# Editing a nanobody against the KH domain of ribosomal protein uS3

A glycine with its backbone exposed sits in a short Gly-Lys-Gly-Gly loop on this target, the type-2 KH domain of small ribosomal subunit protein uS3 from Rubrobacter xylanophilus. That loop, the adjoining helices and the edge of a beta sheet made up the site for a 125-residue nanobody.

Target sequence: IREHIERKLARAGIAEIEIKKAAEQGEVVVDIHTARPGIVIGKGGSEVDALRRDLERLTSKKVQVNVREVS

Starting nanobody: QVQLVESGGGSVQAGGSLRLSCAASGSPLSDYAVGWFRQAPGKEREGVAALRATRSLNYYANSVKGRFTVSLDNAKNTVYLQMNSLKPEDTALYYCAAVLGDDGKIIKPEDYDYWGQGTQVTVSA

In silico complex, binder last:
Amino acid sequence: IREHIERKLARAGIAEIEIKKAAEQGEVVVDIHTARPGIVIGKGGSEVDALRRDLERLTSKKVQVNVREVS
Amino acid sequence: QVQLVESGGGSVQAGGSLRLSCAASGSPLSDYAVGWFRQAPGKEREGVAALRATRSLNYYANSVKGRFTVSLDNAKNTVYLQMNSLKPEDTALYYCAAVLGDDGKIIKPEDYDYWGQGTQVTVSA
């Protein structure tokens, strides 16, 4: 999962990625730390939504994405 | 098409917590990007956090560094900003904003069409 995210985001600039599981609900939480949140998110959230859907296919779980800006 | 009313502001000591509410009427907030913004005296309005519920997306600005959480309660048509570990530099007038459509980004205040009147948060040392 991590390597897939890193490949997908390579064009969007530098990002640090943390993956957390909420075992009680079967949800995967992905924290994306980026200096370029606008590129990661895309217009209206379209770019990050495409990533979320890819991750849901890969994990067979619901995915919540948090984009966290870093300096 | 949507009207926003913020509440939950007030005064707290540093290290304290507050939960802001942004109640909406007219349209379901689940159809919108919803953002929290703040403006301190003498400063420009800055983004704090945002969400777009239908995309399972949250955004958080660097300045809040994991201290704030944004969420939507669909049943109450209300977006919350949970603010923990508050610092004096969090003192500001906090605004809720919303935008429909996908032609803008959800980070900057100029991307938002609908605004509340704001709620004051004051954090003392």

Residues are numbered sequentially along each chain, with no antibody numbering scheme. Every structure and outcome here was predicted by computer, and none was tested experimentally.

At the start, the binder's CDR2 and neighboring framework ran along the target strand from Gln64 to Glu69, while CDR3 lay near the glycine loop. Each design was compared with the parent, meaning the best design up to that point. Edits always refer to binder residues.

1. Arg52Ser and Tyr59Gln in CDR2 were combined with Asp103Tyr in CDR3. The binder's Arg52 had grazed target Gly44, Asp103 had grazed Lys43, and Tyr59 had rested on Pro37 and Ile41 while hydrogen bonding to Glu69. The calculation strongly disfavored the trio. It gave no reliable binding geometry, and the blame could not be assigned to one edit.

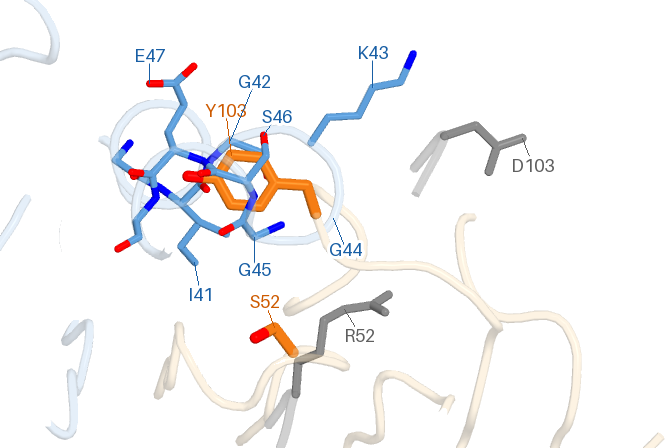
Asp103Tyr and Arg52Ser overlaid on the parent's pose near target Lys43 and Gly44, with old side chains gray, new ones orange and target residues blue. Dashes in these pictures mark polar contacts in a single prediction; the text goes by what most predictions agree on, which may be fewer bonds.

2. Ser56Ile changed a CDR2 residue that touched target Gln64 and formed backbone hydrogen bonds with Gln64 and Val65. This was predicted to destabilize the complex greatly. The binder's placement became uncertain, perhaps because a branched side chain crowded the start of the strand pairing.

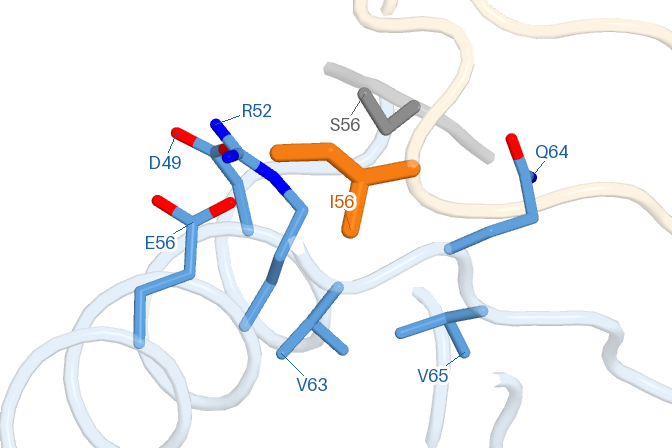
Ser56Ile overlaid on the parent's pose beside target Gln64 and Val65.

3. Arg55Asn replaced a CDR2 arginine that formed a salt bridge with target Asp49, lay against Gly44 and Gly45, and hydrogen bonded with Gly44 and Arg52. The design was heavily disfavored, with no dependable pose. Asparagine is neutral and probably too short to bridge the loop and the helix.

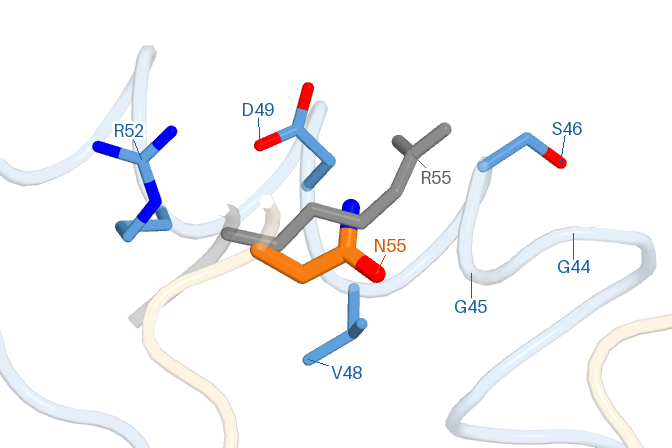
Arg55Asn near target Gly44, Gly45, Asp49 and Arg52.

4. Arg55Glu altered the same salt-bridging residue, and Gly104Gln changed a CDR3 glycine whose backbone bonded to target Gly44. A large destabilization was predicted. No trustworthy pose emerged; a glutamate facing Asp49 would be expected to repel it, though Gln104 may also have contributed.

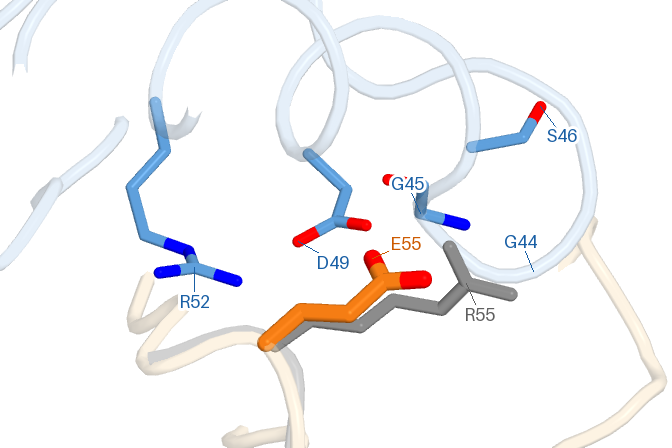
Arg55Glu overlaid on the parent's pose near target Gly44 and Asp49.

5. Asp103Thr stood alone, at a position that only brushed target Lys43. The calculation came out strongly against it and could not place the binder with confidence. So faint a contact hardly explained this, but the aspartate may have offered charge attraction or shaped CDR3.

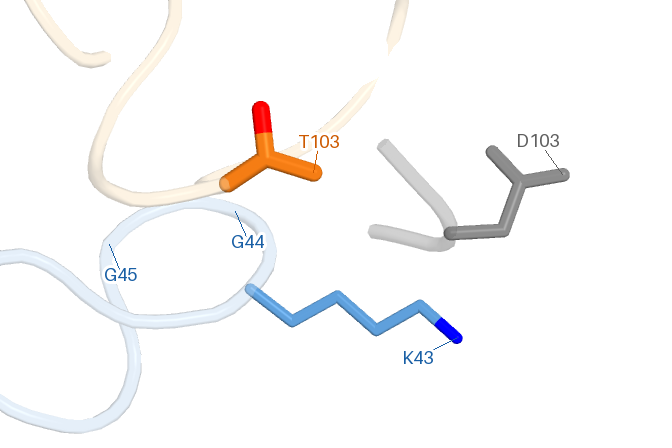
Asp103Thr overlaid on the parent's pose beside target Lys43, Gly44 and Gly45.

6. Thr54Arg and Asp102Lys added positive charge to CDR2 and CDR3. Thr54 had skimmed target Arg52, and Asp102 had skimmed Lys43 and Gly44. Together they were predicted to be highly destabilizing, leaving the pose unresolved. Both new charges were introduced near basic target residues, so repulsion was plausible.

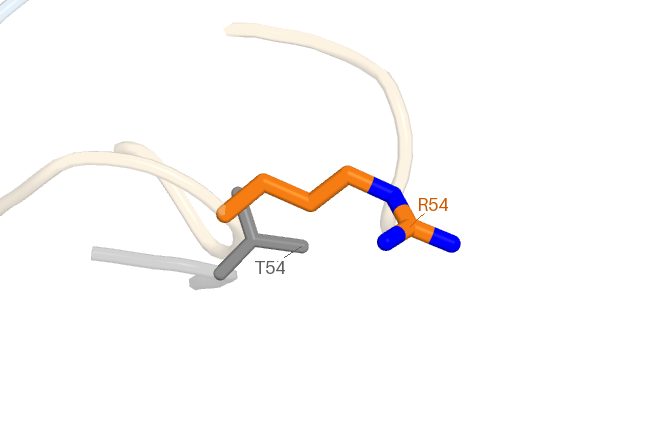
Thr54Arg overlaid on the parent's pose, with no target residue close enough to draw.

7. Ile107Phe enlarged a CDR3 side chain that sat against target Pro37. It was disfavored, though less severely than the preceding designs. The pose was again uncertain, and a rigid ring may have fitted this surface less well than isoleucine.

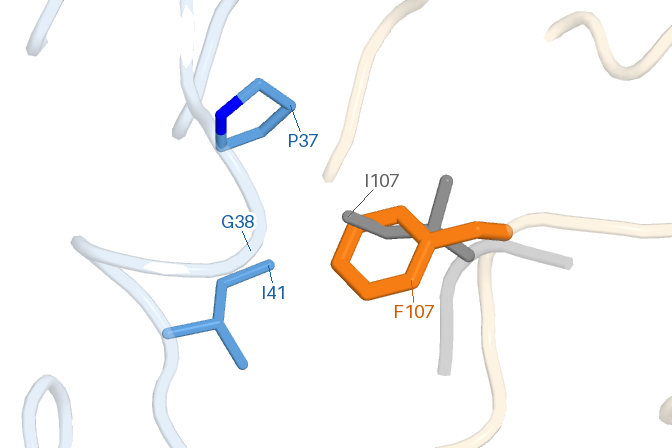
Ile107Phe beside target Pro37, Gly38 and Ile41.

8. Asp103Leu and Gly104Ser changed the light contact with target Lys43 and the glycine bonded to Gly44. The pair was predicted to destabilize the complex sharply, and no convincing arrangement was found. Losing Asp103 may have sufficed, as in design 5, so the serine's own effect remained unknown.

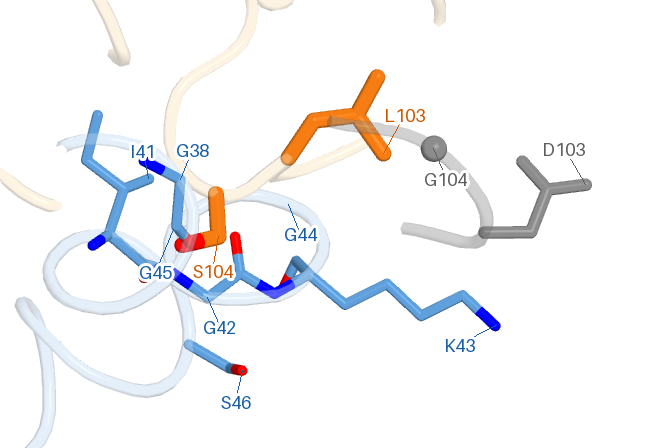
Gly104Ser and Asp103Leu overlaid on the parent's pose along target Gly42 to Gly45.

9. Leu100Asp put a charge at a CDR3 position with no consistent target contact. The calculation favored it, and it became the parent. Asp100 did not engage the target either, although framework Asn62 gained a backbone hydrogen bond to target Glu69. The contacts gave no direct explanation; an effect on loop shape was possible.

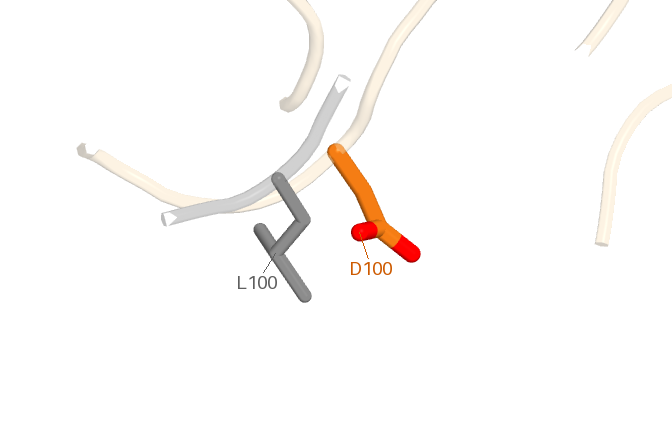
Leu100Asp, with no target residue close enough to draw.

10. Ser56Phe and Ile107Phe placed rings where the serine had met target Gln64 and Val65 and the isoleucine now touched Pro37 and Ile41. This design was strongly disfavored and lacked a credible pose. Added bulk at either position had already fared poorly alone.

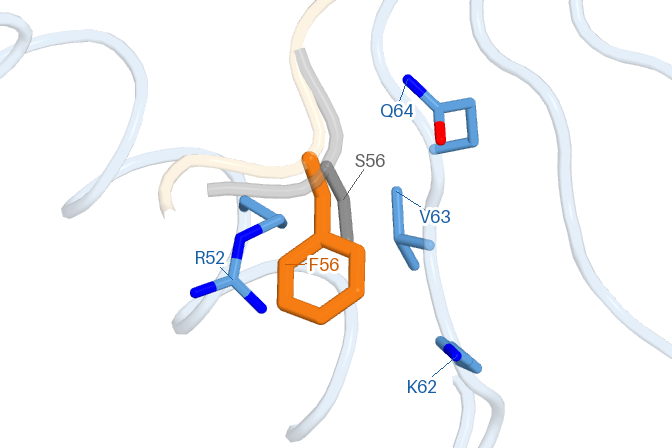
Ser56Phe near target Arg52, Val63 and Gln64.

11. Arg55Pro, Leu57Gln and Asp102Glu came together. Arg55 had contacted target Gly44, Asp49 and Arg52, CDR2's Leu57 had nestled against Ile41 and Val48, and Asp102 had lightly touched Gly44. The prediction was a major destabilization, with no settled pose. Removing the arginine and putting a polar amide on a hydrophobic patch were both plausible causes.

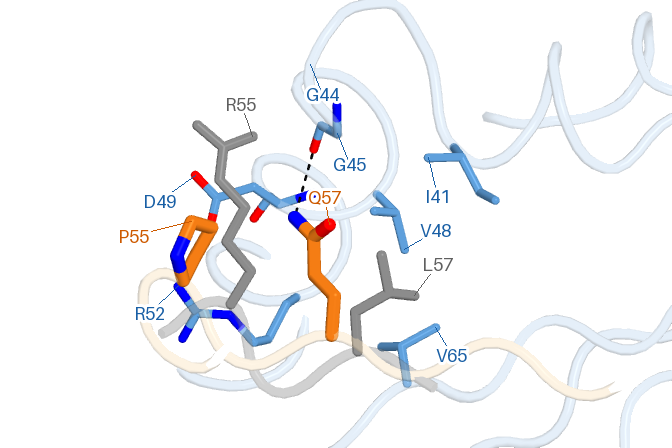
Arg55Pro and Leu57Gln near target Ile41, Val48 and Asp49.

12. Ser56Ala, Leu57Trp and Asn58Asp rewrote the middle of CDR2. Ser56 had bonded to target Gln64 and Val65, and Leu57 had covered Ile41 and Val48. Asn58 had paired with the backbones of Val65 and Val67 and hydrogen bonded to Asn66. The calculation weighed heavily against the combination and left the binder's position in doubt. Tryptophan may have been too large, but no edit was isolated.

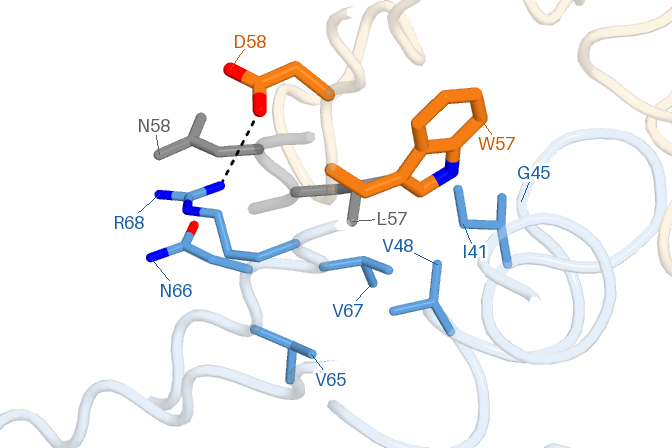
Leu57Trp and Asn58Asp near target Ile41, Val48 and Val65 to Val67.

13. Asn58Gln lengthened the binder's partner for target Asn66 by one methylene. It was predicted to destabilize the complex substantially. Gln58 kept the backbone bonds to Val65 and Val67, but lost Asn66 and leaned on Gln64 instead. Strand pairing alone was apparently not enough without a matching side chain.

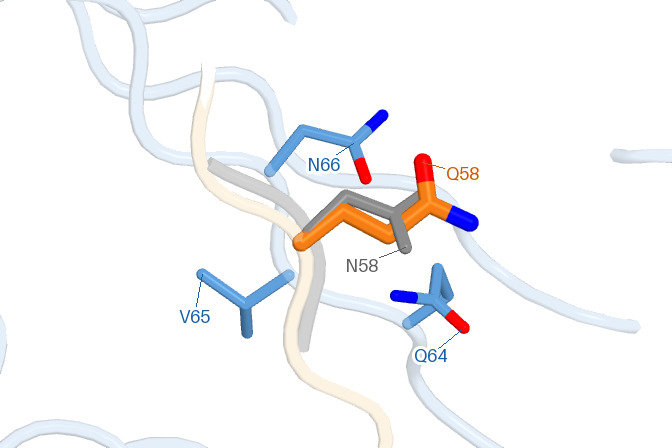
Asn58Gln beside target Gln64, Val65 and Asn66.

14. Tyr59Val removed a ring that lay on target Pro37 and a hydrogen bond to Glu69. The design was markedly disfavored, and its pose could not be trusted. Tyrosine probably suited this spot by combining a broad nonpolar face with a polar tip.

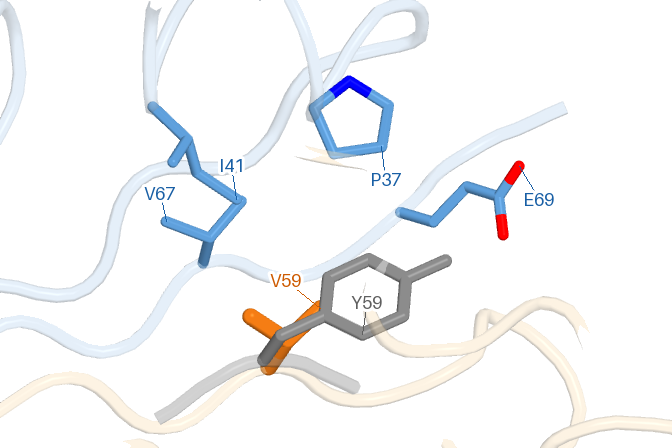
Tyr59Val near target Pro37, Ile41, Val67 and Glu69.

15. Lys105His and Ile106Phe changed adjacent CDR3 residues. Lys105 had made no lasting target contact, while Ile106 had touched Ile41. The pair was predicted to stabilize the complex and was carried into the new parent. His105 lay against target Gly38, Gly42 and Lys43, and Phe106 against Gly44. Binder Asp102 also settled against Gly44, Gly104 regained its backbone bond there, and Tyr59 reached Val67. Flat rings may suit the exposed backbone of glycines, though neither edit could be credited alone.

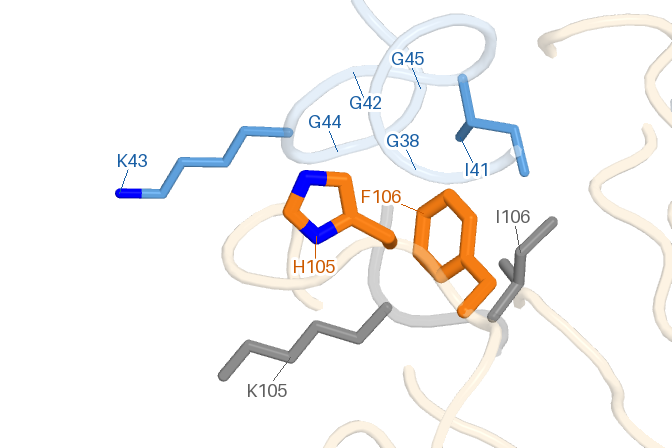
Lys105His and Ile106Phe beside target Gly38 and Ile41 to Gly45.

16. Thr54Ser trimmed a methyl group from a residue in glancing contact with target Asp49 and Arg52. Predicted stability was essentially unchanged, and the parent stayed. Ser54 still brushed Arg52, suggesting that the methyl contributed little.

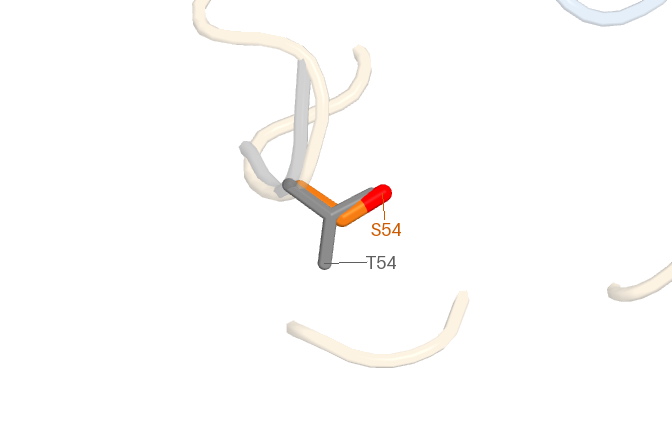
Thr54Ser, with no target residue near enough to show.

17. Thr54Ser, at that same peripheral position, was joined by Lys108Glu, at a CDR3 residue with no regular target contact. The calculation neither favored nor disfavored the pair, so it was not kept. Glu108 stayed off the interface, which likely explained the tolerated charge reversal. Binder Arg55 picked up contacts with target Gly44 and Gly45 to no evident benefit.

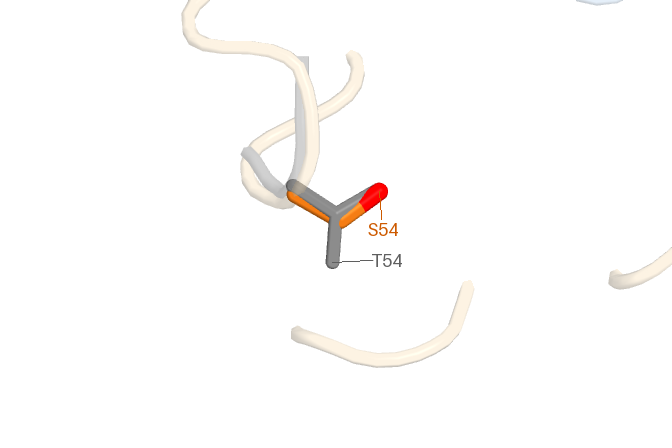
Thr54Ser in the double edit, with no target residue in drawing range.

18. Thr54Ser and Lys108Glu were combined with Ser56Gly. Thr54 and Lys108 had touched the target little or not at all, while Ser56 had rested on target Arg52 and bonded through its backbone to Gln64 and Val65. This design was predicted to stabilize the complex, and all three edits were kept. Gly56 retained only the Gln64 bond, but binder Arg55 gained contact with Gly45, and Leu57 with Val67. Comparison with design 17 pointed to the glycine, whose flexibility may have let its neighbors settle more closely.

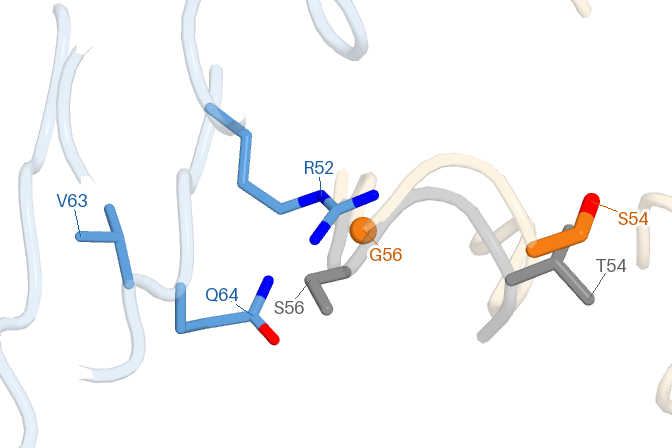
Ser56Gly and Thr54Ser, shown with target Arg52, Val63 and Gln64.

Design 18 was the best overall, carrying Thr54Ser, Ser56Gly, Leu100Asp, Lys105His, Ile106Phe and Lys108Glu. The calculation favored it over the start by a wide margin, although confidence in its interface was only moderate.

Final nanobody: QVQLVESGGGSVQAGGSLRLSCAASGSPLSDYAVGWFRQAPGKEREGVAALRASRGLNYYANSVKGRFTVSLDNAKNTVYLQMNSLKPEDTALYYCAAVDGDDGHFIEPEDYDYWGQGTQVTVSA

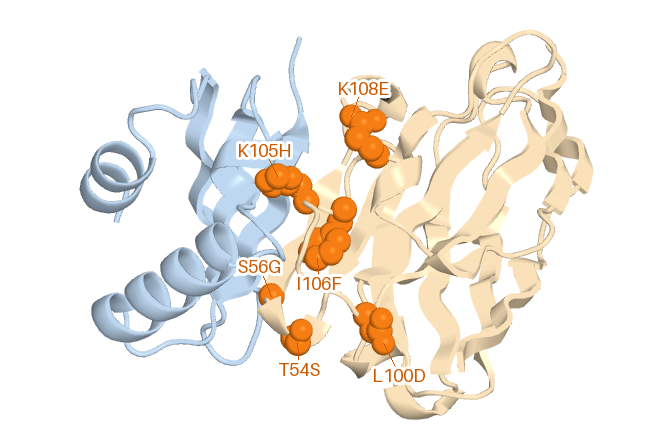
The whole final complex, with the target pale blue, the binder pale orange and side chains that differ from the start as orange spheres.

For this target, the predictions favored a binder that paired with the exposed strand and also covered the glycine loop. Binder Asn58 and framework Tyr60 supplied backbone bonds along target Val65, Val67 and Glu69, with Asn62 extending the contact to Val70. Position 58 did best with a short amide facing Asn66, position 55 with arginine reaching Asp49, and position 56 with glycine.

The target's nonpolar patch of Pro37, Ile41, Val48 and Val67 was served by binder Leu57, Tyr59 and Ile107, with the tyrosine also bonding to Glu69. At the glycine loop, the preferred CDR3 had Asp102 and Gly104 making backbone bonds to Gly44, Asp103 retained, and rings at 105 and 106 as a pair. Away from the interface, it also had aspartate at 100.

The predictions argued against replacing Arg55 or Asp103, adding bulk at 56 or 107, lengthening Asn58 and shrinking Tyr59. More tentatively, since those edits came together, they discouraged new positive charges near the target's Lys43 and Arg52.